Q: The target is a SitI3 family protein from Paenibacillus: MFYLFFLAANCPFHDVKRMVVDLLEGAEIIADSADELGLTTDAYHLTVTEGGDGVKFRSEDYRVSLDVQMWFDLYDGVDGRLNELMRFIGAVMQRHEGDCLLESNGDTAILLRKEQLVIADDSRLNGTQRFPFEHLGVSYRNDRTNVKFD
The starting binder is a nanobody: QVQLVESGGGSVQAGGSLRLSCAASGQPLSNYIVGWFRQAPGKEREGVAALDGYDGETYYADSVKGRFTVSLDNAKNTVYLQMNSLKPEDTALYYCAAQRYRPPNILLSRIYNYWGQGTQVTVSA

Here is the predicted structure of the unmutated complex.
């Protein structure tokens, strides 16, 4: 139902907010402050924040230096909502070369970019269908993301 | 940003009671999901109880259901954890945490973005 995306943006947060607004042209902005951007689209609610303990926990777990969290609440009954999520994530990954992490339900890593290696892993998701990584638009390997060693 | 400070920890004998407080500043807790978590030495942090500040709904781990009660005092911007019938197994460092949006698993610690420093609870046999 919800997804967490973490990014090493390595730029001022206002530049991250501008990128998100540009990538989601036509989305309704529902919150905008120094440390938060909230938008709604036809497919999901998106909240973008800088820093916090969620970012710290993932940075420690994966030995990366993440600085932005994106919280996606996908709307029930919207066809293609996962495809829209993948298109957005891929667009962010093309704009920023830093490490990034996508988690399902905040506990299952399904996409990891570390040191330019991109790994997609839907092996721990409940369901009979593959996660739609083909809509990502970025080259990746299918492998496991739960390895904590370099 | 919301800032959280826990208090009320201490030592008590088995069967005793304690009340923990989580005082918030910066933002009203009526806009947040507030969770209580605990971590014993050598164990993973686990969810104990949570309260949705908007609608007042409460949630409990099975291990504490019927013994612990979470509540919100909006006037003091403070969430309480009343712990009754305490057991040695309840010994842990207790944290409160807050998250703006309601997740499907409200007792999952890794989704909470604002945390207190913790208060120690020790229950003697």
């Amino acid at each position: 139902m919800f997804y967490l995306f973490f990014l090493a943006a390595n730029c001022p947060f206002h530049d991250v907010k501008r990128m998100v607004v540009d990538l989601l042209e036509g989305a309704e902005i529902i919150a905008d402050s120094a440390d938060e951007l909230g938008l709604t689209t036809d497919a999901y609610h998106l909240t973008v924040t800088e820093g916090g303990d969620g970012v710290k926990f993932r940075s420690e777990d994966y030995r990366v230096s993440l600085d932005v969290q994106m919280w996606f609440d996908l709307y029930d009954g919207v066809d293609g909502r996962l495809n829209e999520l993948m298109r957005f994530i891929g667009a962010v990954m093309q704009r920023h070369e830093g490490d990034c992490l996508l988690e399902s339900n905040g506990d299952t890593a399904i996409l990891l970019r570390k040191e330019q290696l991109v790994i997609a892993d839907d092996s721990r998701l409940n369901g009979t269908q593959r996660f739609p990584f083909e809509h990502l638009g970025v080259s990746y390997r299918n492998d496991r993301t739960n390895v904590k060693f370099d | 940003q919301v800032q959280l400070v826990e208090s009320g920890g201490g030592s008590v004998q088995a069967g005793g009671s304690l009340r923990l407080s989580c005082a918030a500043s910066g933002q009203p807790l009526s806009n947040y999901i507030v969770g209580w978590f605990r971590q014993a030495p050598g164990k993973e942090r686990e969810g104990v109880a949570a309260l949705d500040g908007y609608d007042g709904e409460t949630y409990y781990a099975d291990s504490v259901k019927g013994r612990f009660t979470v509540s919100l005092d909006n006037a003091k911007n403070t969430v309480y954890l009343q712990m009754n019938s305490l057991k040695p197994e309840d010994t842990a460092l207790y944290y409160c945490a807050a998250q703006r949006y309601r997740p499907p698993n409200i007792l999952l610690s890794r989704i909470y973005n604002y945390w207190g420093q913790g208060t120690q609870v020790t229950v003697s046999a």
Where do they meet?

A: Mainly through its CDR3 loop, the nanobody lies across target strands bearing F2, E36, T47, W71 and E103, helical residues from D53 to D61, and a loop around G106. Structures and outcomes here are all computed, not measured. Numbering is sequential along each chain, with no antibody scheme. Mutations are always in the binder, and each round starts from the best design so far, the parent.

Q: Is the CDR3 variant R110F a stronger binder than the parent, or a weaker one?

A: A weaker one, as predicted. R110 forms salt bridges with target D61 and E103 and hydrogen-bonds to the backbone of target G106. Phenylalanine's ring can do neither, which may explain the loss, though the variant cannot be placed reliably on the target.

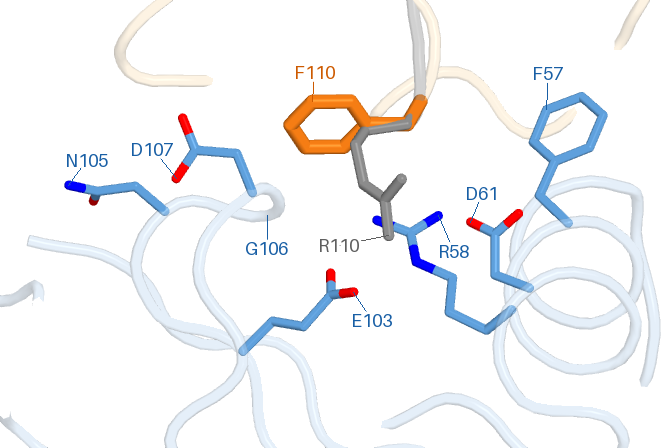
R110F laid onto the parent's pose near target D61 and E103, with the old side chain gray, the new one orange and target residues blue. In every panel, a dashed line is a polar contact in that particular model; some don't hold up in repeat predictions, and the text doesn't count them.

Q: Is binding better after R110Y/Y112P, or not?

A: No, it is predicted to be worse. Tyrosine also lacks arginine's charge, while proline replaces a ring that brushes target G54 and F57 and may distort CDR3. The variant's pose is uncertain, and the two effects cannot be separated.

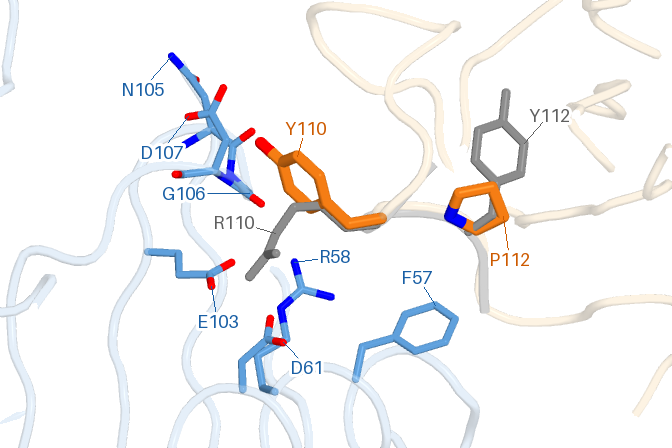
R110Y/Y112P laid onto the parent's pose, near target F57, R58, D61 and E103.

Q: Is L108W/Y114S neutral as far as binding goes?

A: No, it is predicted to be detrimental. In the parent's CDR3, L108 rests against target D107 and Y114 grazes target D53. Added bulk at one position or lost loop support at the other could matter, but no dependable pose emerges to tell.

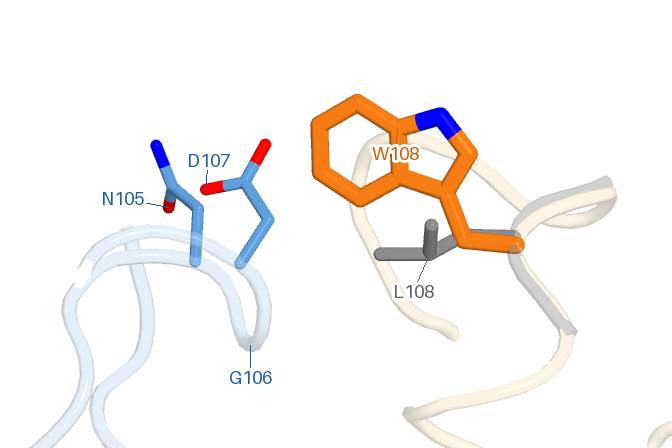
L108W beside target N105, G106 and D107.

Q: How does the R100K variant bind compared with the parent?

A: About equally well in the prediction, so the parent stays. Either residue makes a salt bridge from CDR3 to target E36, suggesting that either positive group serves. Elsewhere, binder Q1 gains contact with target D35, and binder Y101 meets target H45 but loses its hydrogen bond to E36.

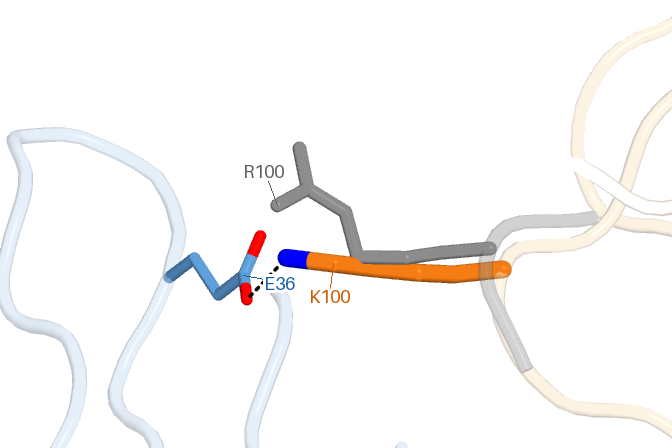
R100K beside target E36.

Q: Does P103I make a stronger binder or a weaker one?

A: A weaker one is predicted. P103 sits against the aromatic rings of target F2 and W71. Isoleucine is also nonpolar, so proline's shape or its restraint on CDR3 may be what counts. The new contacts remain unresolved.

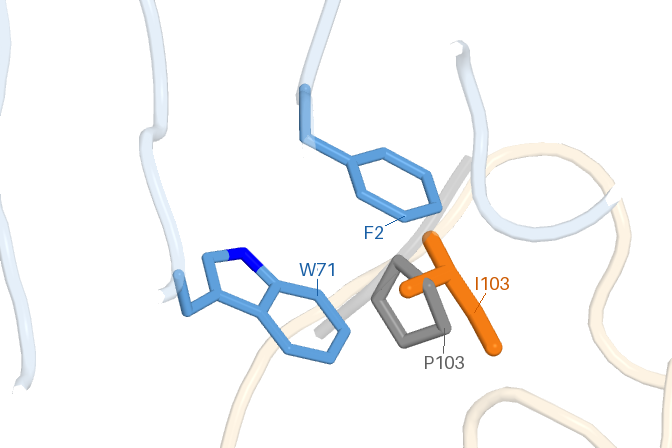
P103I beside target F2 and W71.

Q: Does binding improve with Y112F?

A: No, modelled binding worsens, and the pose becomes uncertain. Only a hydroxyl is removed, and the light contact of Y112 with target G54 and F57 does not explain the result.

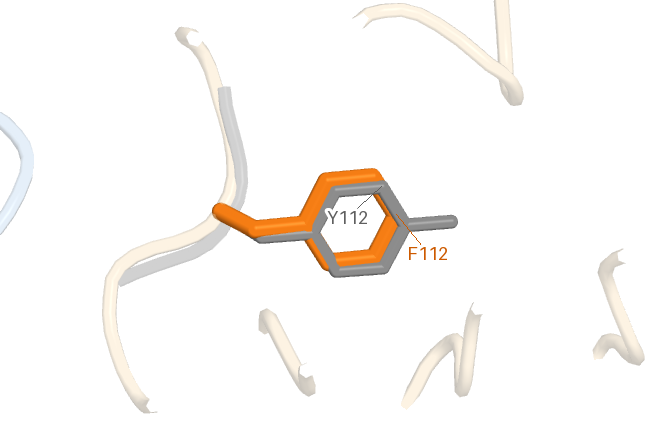
Y112F, with no target residue close enough to draw.

Q: Is Y101H/R110V/N113L a neutral change?

A: No, it harms predicted binding. In the parent's CDR3, Y101 hydrogen-bonds to target E36 and T47, R110 supplies its salt bridges, and N113 hydrogen-bonds to the backbone of target D53 and G54. Valine and leucine lack the polar groups for those jobs, but with combined mutations and no reliable pose, none can be singled out.

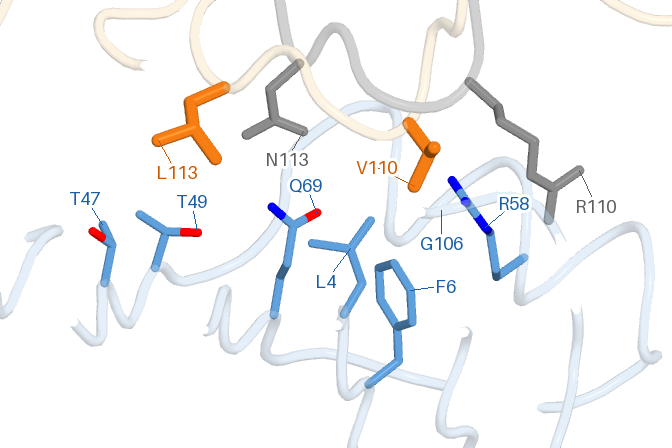
R110V and N113L among target residues including T49, R58, Q69 and G106.

Q: How does Y101H alone compare with the parent?

A: It is predicted to bind far more tightly, and becomes the new parent. Histidine keeps the hydrogen bond to target T47 and the packing against T47 and W71, while exchanging a hydrogen bond to target E36 for one to D73. The smaller polar ring may fit these strands better. This also suggests that the previous loss comes from R110V, N113L or both.

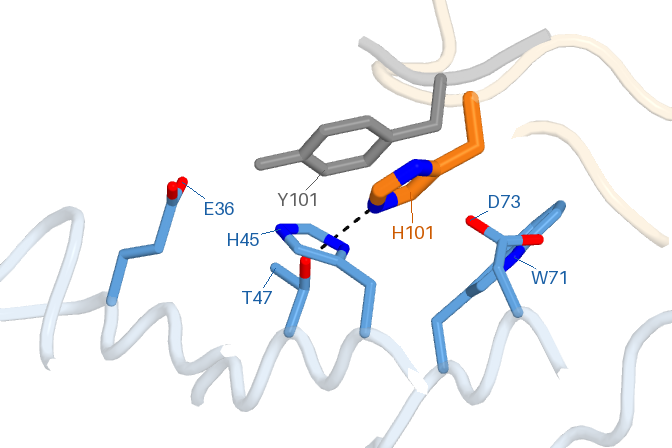
Y101H with target E36, H45, T47, W71 and D73.

Q: Which describes Q99E/S109F, stronger or weaker?

A: Stronger, by prediction, and both CDR3 mutations carry forward. E99 lies against target W71 just as glutamine does. Where serine only skims target F57, F109 packs against it. That aromatic pairing is a plausible source of the gain, although neither mutation is tried alone.

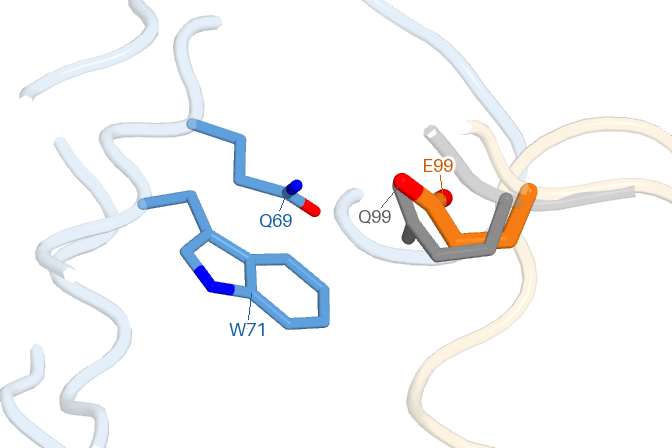
Q99E beside target Q69 and W71.

Q: Is binding better after R110H?

A: No, it is expected to be far worse. Histidine keeps the backbone hydrogen bond to target R58 and touches target F149, but loses the salt bridges to D61 and E103 and the bond to G106. It is probably too short, and too seldom charged, to replace arginine.

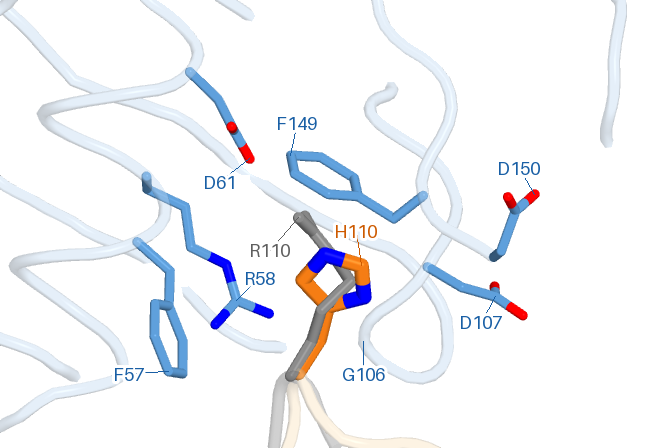
R110H with target R58, D61, G106 and F149.

Q: Is Y54R/E57S neutral for binding?

A: Yes, roughly neutral in the prediction, and the parent is retained. These CDR2 positions make no lasting contact with the target before or after, which probably explains why changing their charge matters so little.

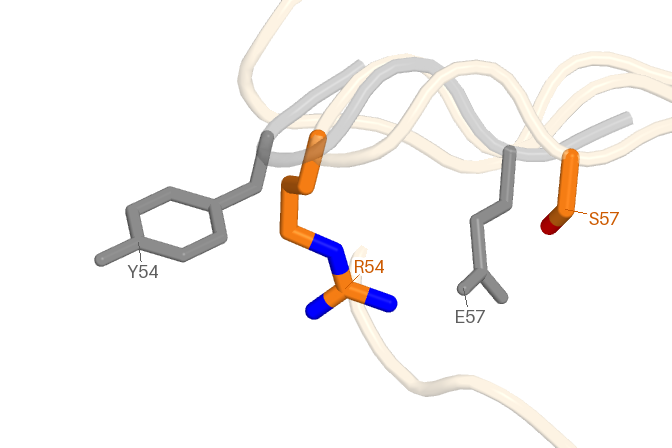
Y54R/E57S, with no target residue near enough to show.

Q: How does P104A/R110H/N113R bind relative to the parent?

A: Far more weakly, as modelled, with no trustworthy pose. R110H is already damaging alone. The other mutations replace a CDR3 proline resting on target F2 and an asparagine fitted against the target backbone from G52 to G54, but their separate costs are unknown.

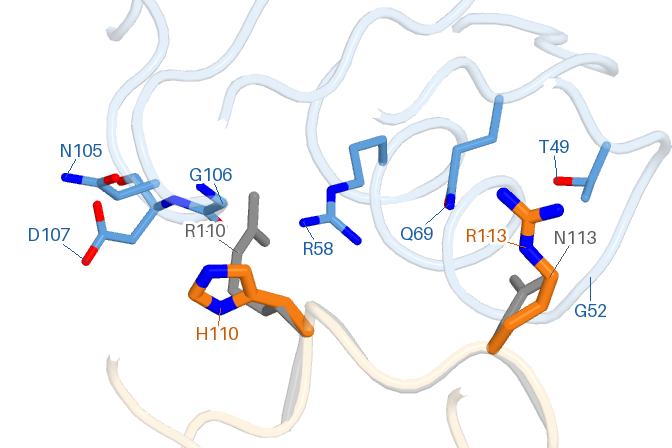
N113R and R110H laid onto the parent's pose, near target G52, R58 and G106.

Q: Is R100T/H101R a stronger binder or a weaker one?

A: A weaker one, the prediction says. T100 gives up the salt bridge to target E36. R101 stays against target W71 and gains a salt bridge to D73 and a hydrogen bond to H45, but leaves T47. The new bonds apparently do not make up for what the pair loses.

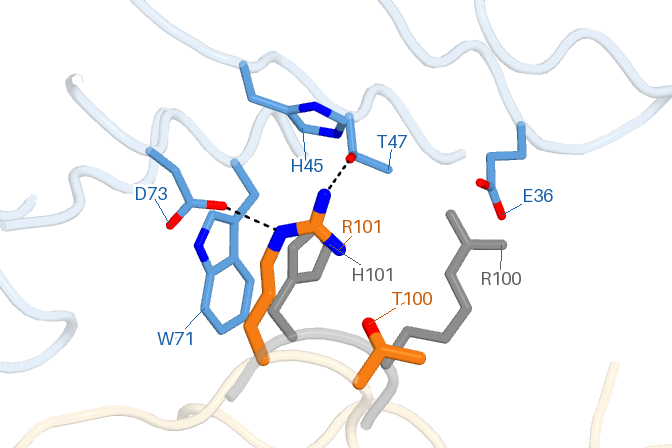
R100T/H101R with target E36, H45, T47, W71 and D73.

Q: Is binding better with F109W/R110K/I111M, or not?

A: No, computed binding is far worse. W109 still meets target F57, and M111 adds target L4 and G106 to isoleucine's contacts with F2 and W71. K110 touches F57 and keeps the salt bridge to D61, but loses the bonds to E103 and G106. Binder Q1 and P103 also lose contact with target D35 and F2, respectively. Lysine may be unable to span the partners of arginine's broad, forked tip, though the other mutations could contribute.

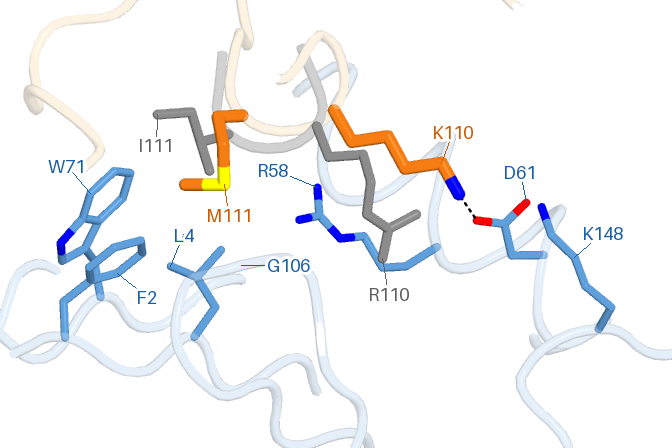
R110K and I111M with target F2, L4, R58, D61, W71 and G106.

Q: Is P103I/N113V neutral?

A: No, it is predicted to be highly detrimental, and the variant has no dependable placement. P103I, next to target F2, is unfavorable alone in an earlier parent. Valine at 113 cannot make asparagine's side-chain hydrogen bonds to the backbone of target D53 and G54, which may add to the damage.

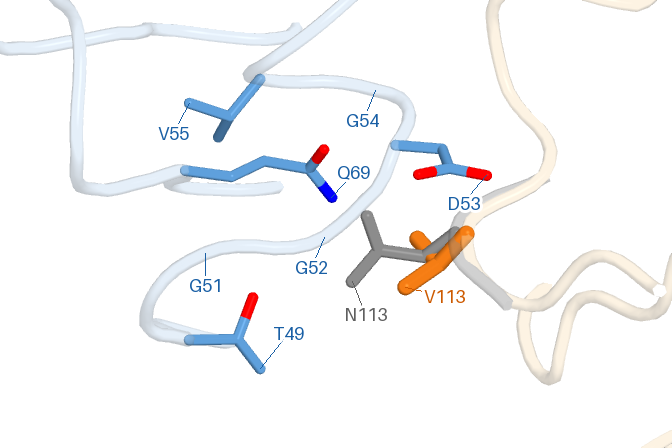
N113V beside target G52, D53, G54 and Q69.

Q: How does I33L/R100K/L108N bind compared with the parent?

A: Far more tightly in the prediction, so all three mutations are kept. Position 33, in CDR1, has no stable target contact either way. K100 preserves the salt bridge to target E36. L108 brushes target N105, G106 and D107, whereas N108 brushes only D107. Meanwhile, binder N105 newly packs against target F2 and hydrogen-bonds to the backbone of target N105. CDR3 may be settling into a better fit, but no single mutation can be credited, and R100K alone is about neutral in the starting design.

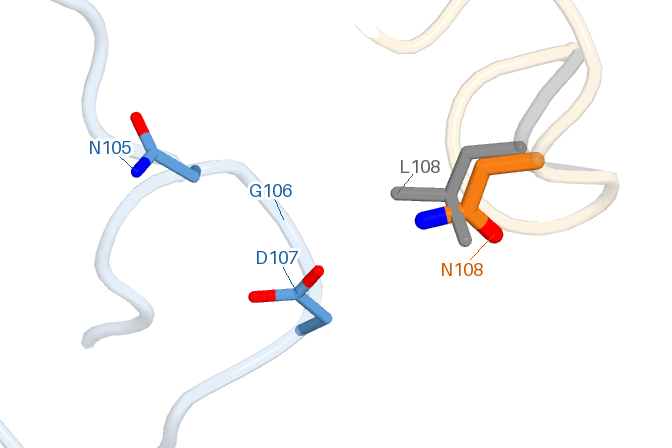
L108N beside target N105, G106 and D107.

Q: Which design is best overall?

A: The one carrying I33L/Q99E/R100K/Y101H/L108N/S109F. It is predicted to bind far better than the start, with a confidently modelled interface.
Its sequence is: QVQLVESGGGSVQAGGSLRLSCAASGQPLSNYLVGWFRQAPGKEREGVAALDGYDGETYYADSVKGRFTVSLDNAKNTVYLQMNSLKPEDTALYYCAAEKHRPPNILNFRIYNYWGQGTQVTVSA

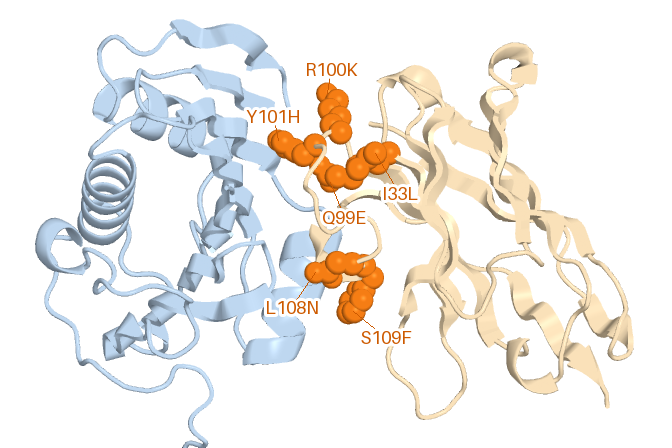
The final complex, with the target pale blue, the binder pale orange and side chains that differ from the start as orange spheres.

Q: What does this target want from a binder?

A: The predictions favor a CDR3 that combines well-placed polar groups with packing on aromatic rings. They favor arginine at 110, reaching target D61, E103 and G106; histidine at 101, against target T47 and W71; and arginine or lysine at 100, facing target E36. Asparagine at 113 appears to suit the target backbone at D53 and G54, although it is only ever changed alongside other residues.

For packing, the favored design has prolines at 103 and 104 and isoleucine at 111 on target F2, with phenylalanine at 109 and framework W115 on target F57. Binder L33, E99, N108 and F109 have support only as parts of combinations.

The predictions argue against replacing R110, since every variant that does so fares worse, even one with lysine. They also disfavor isoleucine at 103 and removing the hydroxyl of Y112, despite how lightly that tyrosine touches the target.